Q: How can a nanobody grip a mostly helical surface where greasy leucines lie among charged glutamates and polar amides?

A: It has to cover the hydrocarbon while leaving the polar groups either water or a partner. That is the problem on this target, a YdhG-like domain-containing protein from Aliiglaciecola. Every structure and outcome here comes from computation, and no affinity has been measured.

Q: These are the sequences, each numbered straight through rather than by an antibody scheme.

Target: MVFQANPNVIEHIKQCPDIAQEALLCLRELLLNVANNTPEIKHLEETFKWGEPSYITKTGSTLRMDWKPSKPAHISVFVNCQTKLIETFKELYPQELSYVGNREIALPLNKPLPLQVLAHCFELTFKYQKIKHLPLLGC

Starting nanobody: EVQLVESGGGLVQPGGSLRLSCAASGGFLSLITVGWFRQAPGKEREFVAAIDRIYGRTAYADSVKGRFTISADNSKNTAYLQMNSLKPEDTAVYYCAKKNYDGTLDWGQGTLVTVSS

Where does the binder make contact?

A: In CDR1, Phe28 lies against a hydrophobic patch, and Ile32 meets target Glu29 and Leu30. In CDR2, Ile54 covers target Leu30 and Leu115, the Arg53 backbone hydrogen-bonds to target Gln116, and Tyr55 and Arg57 reach target Asn37. In CDR3, Lys98 forms a salt bridge with target Glu29, while Tyr101 rests on target Leu32 and Asn36. Each step is compared with the template, the best design so far.

Q: What does T33I do in CDR1?

A: Predicted binding is stronger. Binder Thr33 has no consistent partner, and isoleucine only grazes target Asn33, so the contacts hardly explain the gain. Ile33 joins the template.

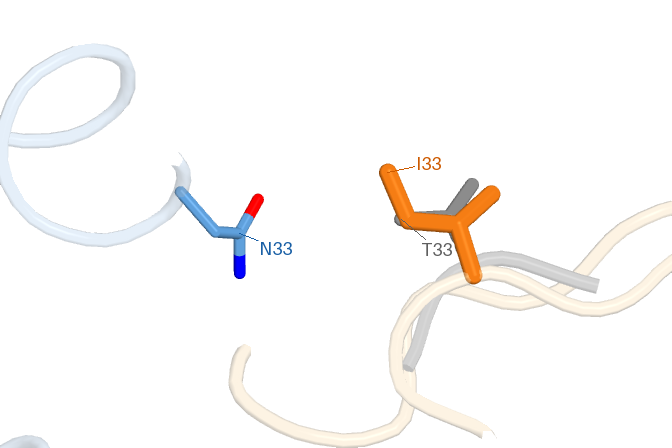
T33I beside target Asn33, with the old side chain gray, the new one orange and target residues blue. Throughout, dashed lines are the polar contacts of just the one model drawn; the discussion ignores those that don't recur across predictions.

Q: And Y101R in CDR3?

A: Predicted affinity decreases sharply, and the template stays. Binder Tyr101 lies against target Met1 and Leu32, whereas the arginine variant cannot be placed reliably. A flexible, charged chain is probably a poor substitute for a ring on these nonpolar neighbors.

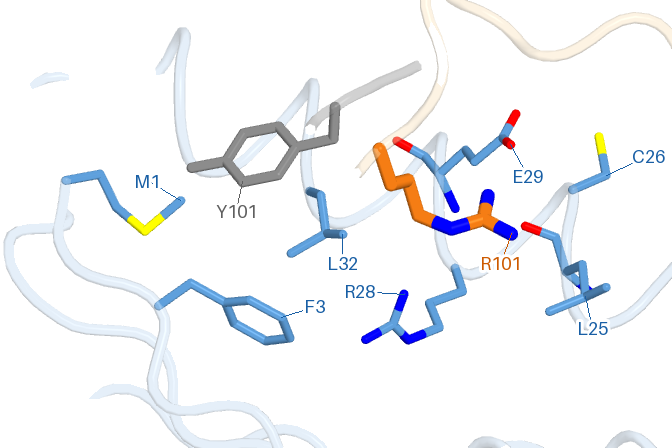
Y101R laid onto the template's pose, near target Met1, Phe3 and Leu32.

Q: What about I32P in CDR1?

A: The modelled interaction gets weaker, so Ile32 is kept. It contacts target Glu29, Leu30 and Asn33, while proline merely brushes target Leu115. Binder Phe28 picks up target Leu109, evidently without compensating. Proline's short ring likely cannot cover the same stretch of helix, and it also constrains the loop.

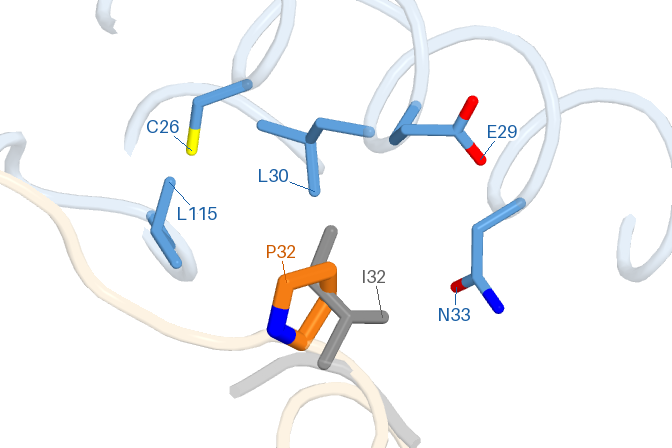
I32P with target Glu29, Leu30, Asn33 and Leu115.

Q: How does L29H+K98N fare?

A: Predicted binding is about the same, and neither mutation is carried forward. In CDR1, either residue at 29 just skims target Glu22. In CDR3, Asn98 gives up the salt bridge to target Glu29. Other contacts rearrange: binder Arg57 loses its hydrogen bond to target Asn37, while the Tyr101 backbone gains one to target Asn36. The salt bridge seems dispensable, at least in this combination.

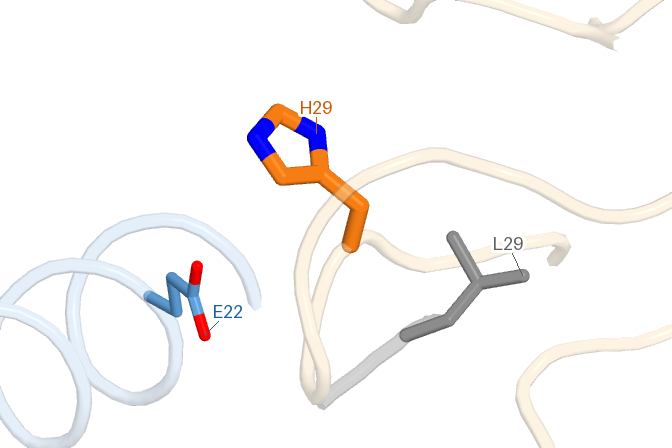
L29H next to target Glu22.

Q: What comes of G27K+F28K+S30M, all in CDR1?

A: Predicted affinity is essentially unchanged, leaving the template as it is. Binder Lys27 lightly touches target Glu22 and Leu25, and Met30 meets target Cys26 as serine does. Lys28 abandons the phenylalanine's contacts with target Ala23, Pro112 and Leu113. The binder repositions, gaining the backbone bond to target Asn36 but losing the one to Gln116, so gains and losses may cancel.

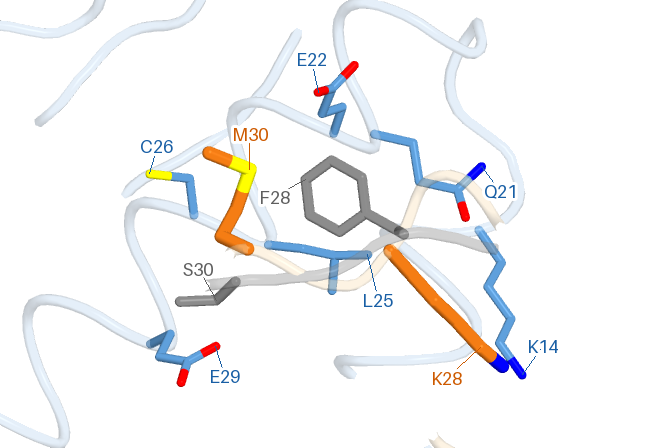
F28K and S30M near target Glu22, Leu25 and Cys26, with the old binder laid onto the new pose.

Q: And S30F+R53Q?

A: The pair is predicted to strengthen binding and enters the template. In CDR1, Ser30 reaches only target Cys26, but phenylalanine spreads across Glu22, Leu25, Cys26 and Glu29. In CDR2, Gln53 leans on target Leu115, in place of Arg53's backbone bond to target Gln116. The binder settles differently, bringing Phe28 to target Gln21 and Leu25. A broad ring covering the helix, including the glutamates' hydrocarbon stems, is a plausible cause, though the two mutations are not separated.

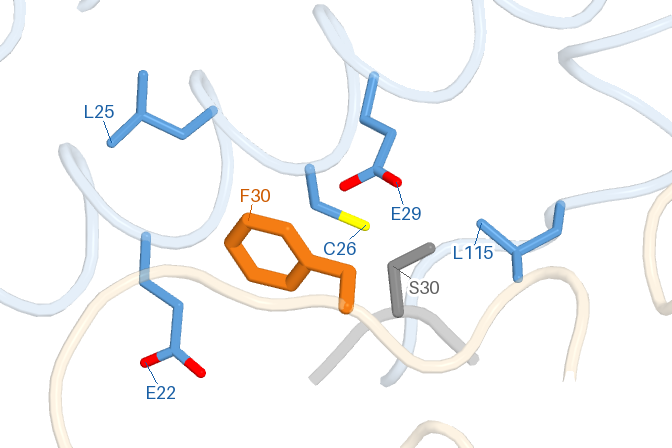
S30F with target Glu22, Leu25, Cys26 and Glu29.

Q: What happens with F28L?

A: The calculation shows no clear preference, and Phe28 remains. The binder's ring rests against target Gln21 and Leu25, while leucine keeps only a faint contact with Leu25. That packing apparently contributes little.

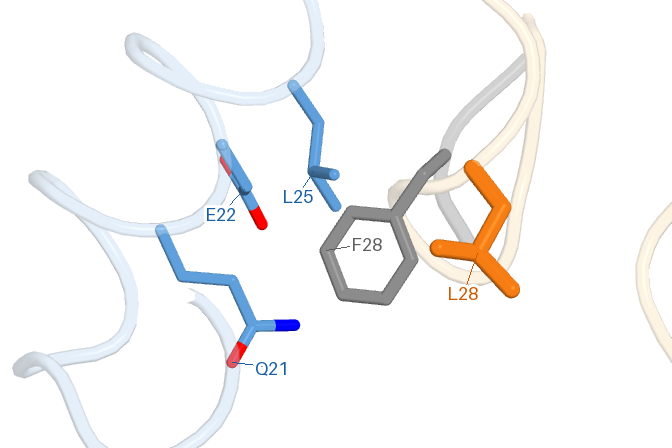
F28L beside target Gln21, Glu22 and Leu25.

Q: Does I32L make a difference?

A: Predicted affinity increases, and Leu32 goes into the template. The binder's leucine keeps isoleucine's contacts with target Glu29 and Leu30 and adds Leu115. The gain comes even though binder Gln53 leaves target Leu115 and framework Asn74 loses a hydrogen bond to the backbone of target Leu113. Leucine branches farther from the backbone, which may help the same volume reach both target leucines.

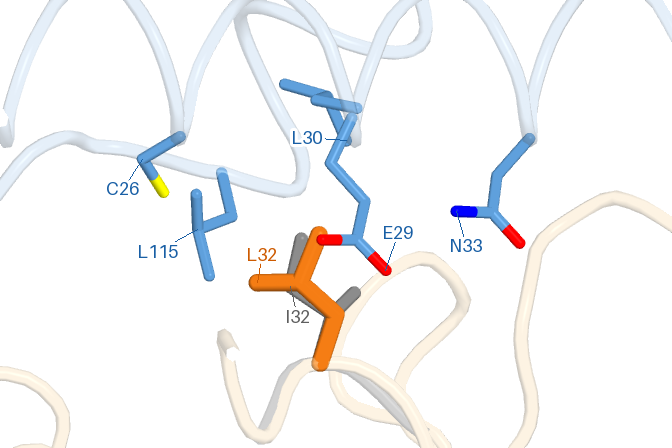
I32L among target Glu29, Leu30 and Leu115.

Q: What about I54Y+Y101F?

A: It is heavily disfavored by the calculation and is dropped. In the template, binder Ile54 sits against target Leu30 and Asn33. Binder Tyr101 contacts target Met1, Phe3, Leu32 and Asn33, with its backbone bonded to Asn36. The variant has no dependable binding geometry. Tyrosine may be too bulky at 54, or the hydroxyl at 101 may matter; this step cannot tell which.

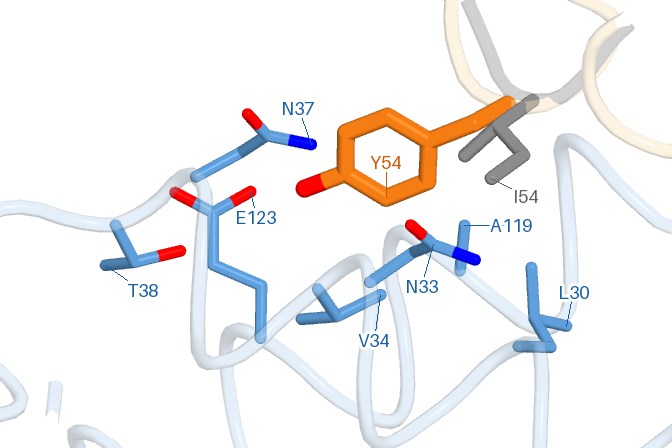
I54Y near target Leu30, Asn33, Val34 and Ala119.

Q: And L32S?

A: Predicted binding is weaker, so the template keeps leucine. Serine trades contacts with target Glu29, Leu30 and Leu115 for a glancing one with Asn33. The binder moves, and its Phe30 comes away from target Glu22, Leu25 and Cys26, although binder Phe28 and Leu31 take up some of that surface. As with proline, a short side chain seems unable to anchor the loop.

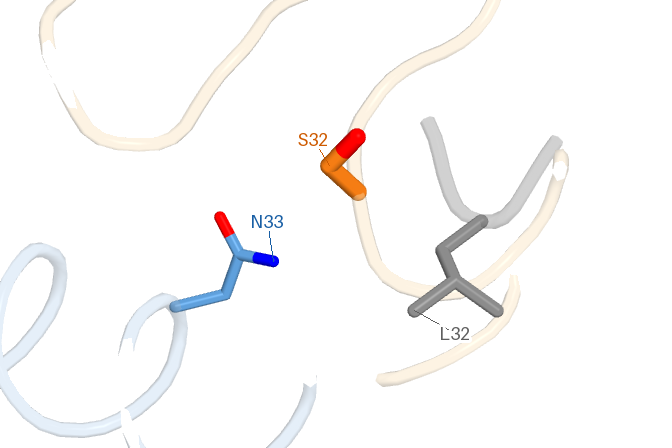
L32S near target Asn33, with the old binder laid onto the new pose.

Q: How does F28R+F30Y+G56N turn out?

A: The modelled interaction gets much weaker, and the template stands. Beforehand, binder Phe28 and Gly56 make only marginal contacts, with target Glu29 and Gln116 respectively, while Phe30 lies along the helix. Afterwards no arrangement is trustworthy. A hydroxyl on that closely fitted ring might be costly, but the new charge at 28 or the bulk at 56 could also be responsible.

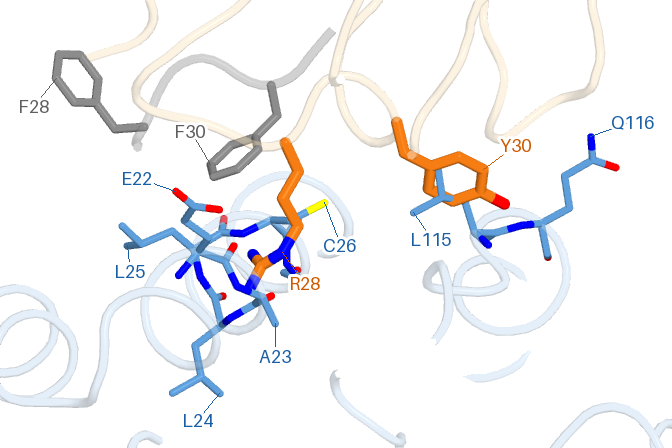
F30Y and F28R laid onto the template's pose, near target Glu22, Leu25, Cys26 and Leu115.

Q: What does L32W+I54M+N100R do?

A: It is predicted to weaken binding greatly and is set aside. Binder Leu32 and Ile54 both contact target Leu30, while Asn100 in CDR3 grazes target Glu29 and Asn33. The variant's position is too uncertain to read new contacts. Tryptophan could overcrowd a space that suits leucine, though the other mutations may share the blame.

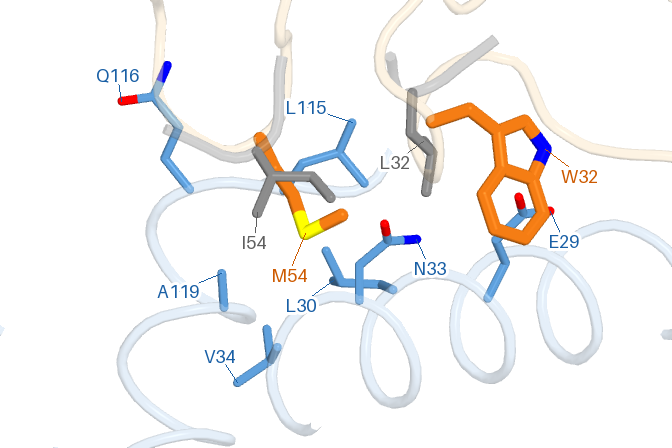
I54M and L32W laid onto the template's pose, around target Leu30, Asn33 and Leu115.

Q: And I54T+G56A+R57K in CDR2?

A: The modelled interaction gets stronger, and all three join the template. Binder Thr54 keeps the contact with target Leu30 and adds a hydrogen bond to Asn33. Ala56 rests on target Gln116, which glycine only skims, and neither arginine nor lysine at 57 has a lasting partner. Binder Asp52 also bonds to target Asn33, and Gln53 engages target Leu115 and Gln116, although Phe30 and Tyr101 shed some contacts. Threonine plausibly suits this boundary by offering a methyl to the leucine and a hydroxyl to the amide, but its share is not isolated.

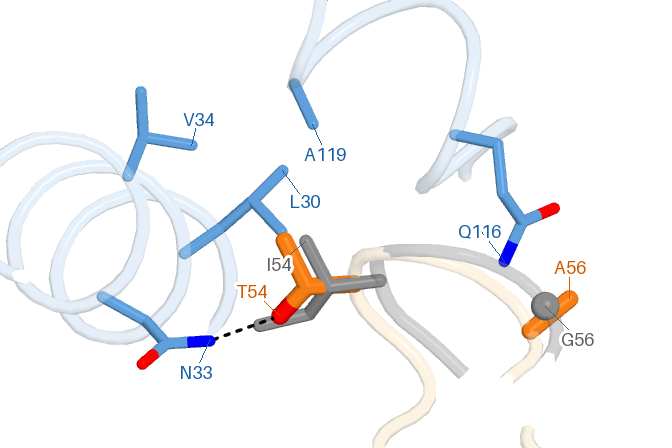
I54T and G56A with target Leu30, Asn33 and Gln116.

Q: What follows from F30L+T54I?

A: Predicted affinity decreases, and neither is adopted. Binder Leu30 keeps target Cys26 and Glu29 but lacks the phenylalanine's reach to Leu115. Ile54 still touches target Leu30 and Asn33, yet the hydrogen bonds to Asn33 from binder positions 54 and 52 both disappear. Either the smaller side chain at 30 or the lost polar pairing could account for the decline.

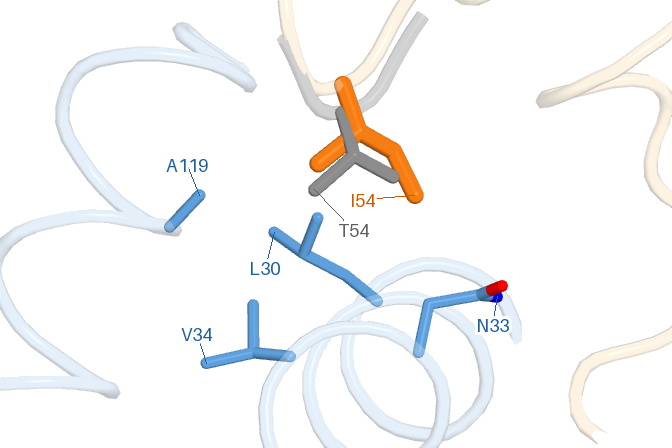
T54I beside target Leu30 and Asn33.

Q: How about F28L+Y55F+K99V?

A: Predicted binding is far weaker, so the template holds. There, binder Phe28 contacts target Glu22 and Leu25, Tyr55 meets target Asn37, and Lys99 in CDR3 has no regular partner. The variant yields no credible complex. Since F28L alone is neutral on an earlier template, suspicion leans toward the lost hydroxyl at 55 or an effect of valine on CDR3's shape. The contacts do not settle it.

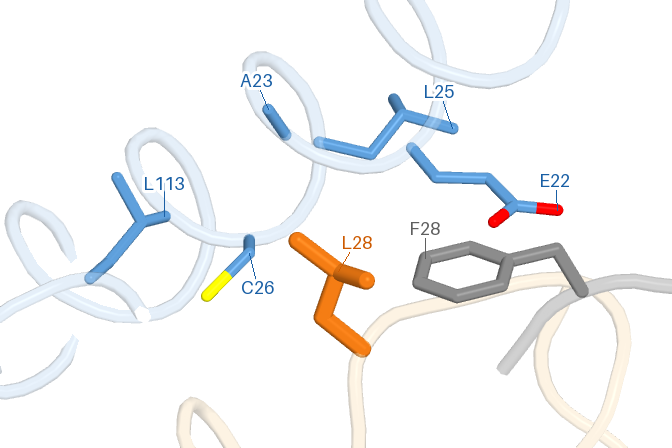
F28L laid onto the template's pose, near target Glu22, Leu25 and Cys26.

Q: And F30L+L32E?

A: The pair is strongly disfavored by the calculation, and the template is retained. Binder Phe30 contacts target Cys26, Glu29 and Leu115, and binder Leu32 contacts target Glu29, Leu30 and Asn33; the variant cannot be positioned with any certainty. Glutamate would put a negative charge against a target leucine and beside target Glu29, a likely penalty on top of shrinking residue 30.

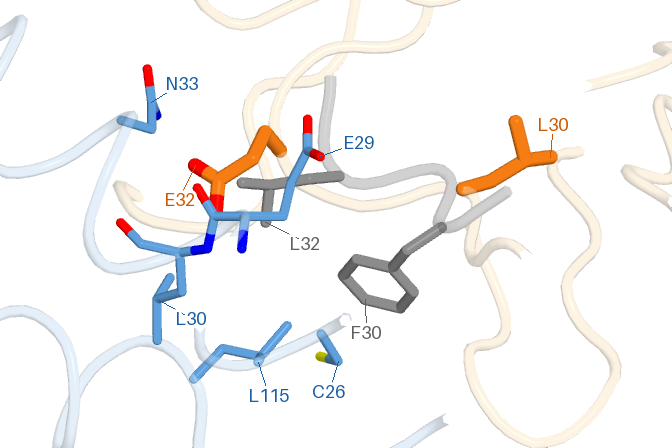
L32E and F30L laid onto the template's pose, near target Cys26, Glu29, Leu30 and Leu115.

Q: Which design comes out best overall?

A: The one carrying S30F+I32L+T33I+R53Q+I54T+G56A+R57K. Its predicted binding is far stronger than the start's, and its interface is modelled with confidence.

Final nanobody: EVQLVESGGGLVQPGGSLRLSCAASGGFLFLLIVGWFRQAPGKEREFVAAIDQTYAKTAYADSVKGRFTISADNSKNTAYLQMNSLKPEDTAVYYCAKKNYDGTLDWGQGTLVTVSS

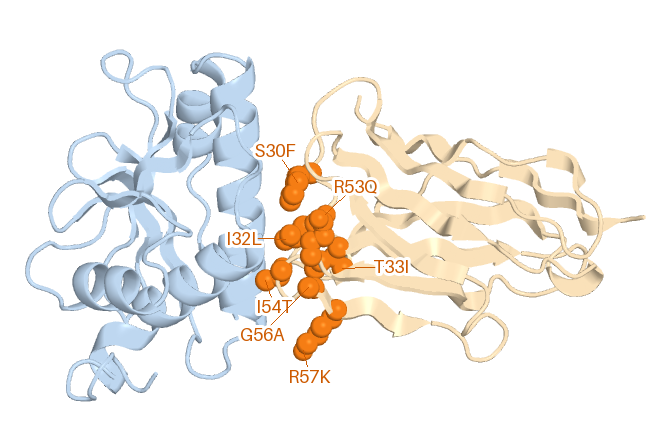
The whole final complex, with the target pale blue, the binder pale orange and side chains that differ from the start as orange spheres.

Q: What does this target want from a binder?

A: The predictions favor a hydrophobic center with polar partners beside it. In CDR1, that means leucine at 32 against target Glu29 and Leu30, the best-supported choice, and phenylalanine at 30 over target Cys26, Glu29 and Leu115. Ile33 is also favored, for unclear reasons. In CDR2, they favor Thr54 and Asp52 hydrogen-bonding to target Asn33, with Gln53 and a small Ala56 at target Gln116, though this evidence comes from combined mutations. Tyr55 by target Asn37 and Tyr101 against target Phe3 and Leu32 are best kept, while binder Phe28 and the Lys98 salt bridge appear more negotiable.

The predictions argue against proline or serine at binder position 32 and arginine at 101. Less certainly, since these appear only in combinations, they discourage tryptophan or glutamate at 32, leucine or tyrosine at 30, and large side chains at 54.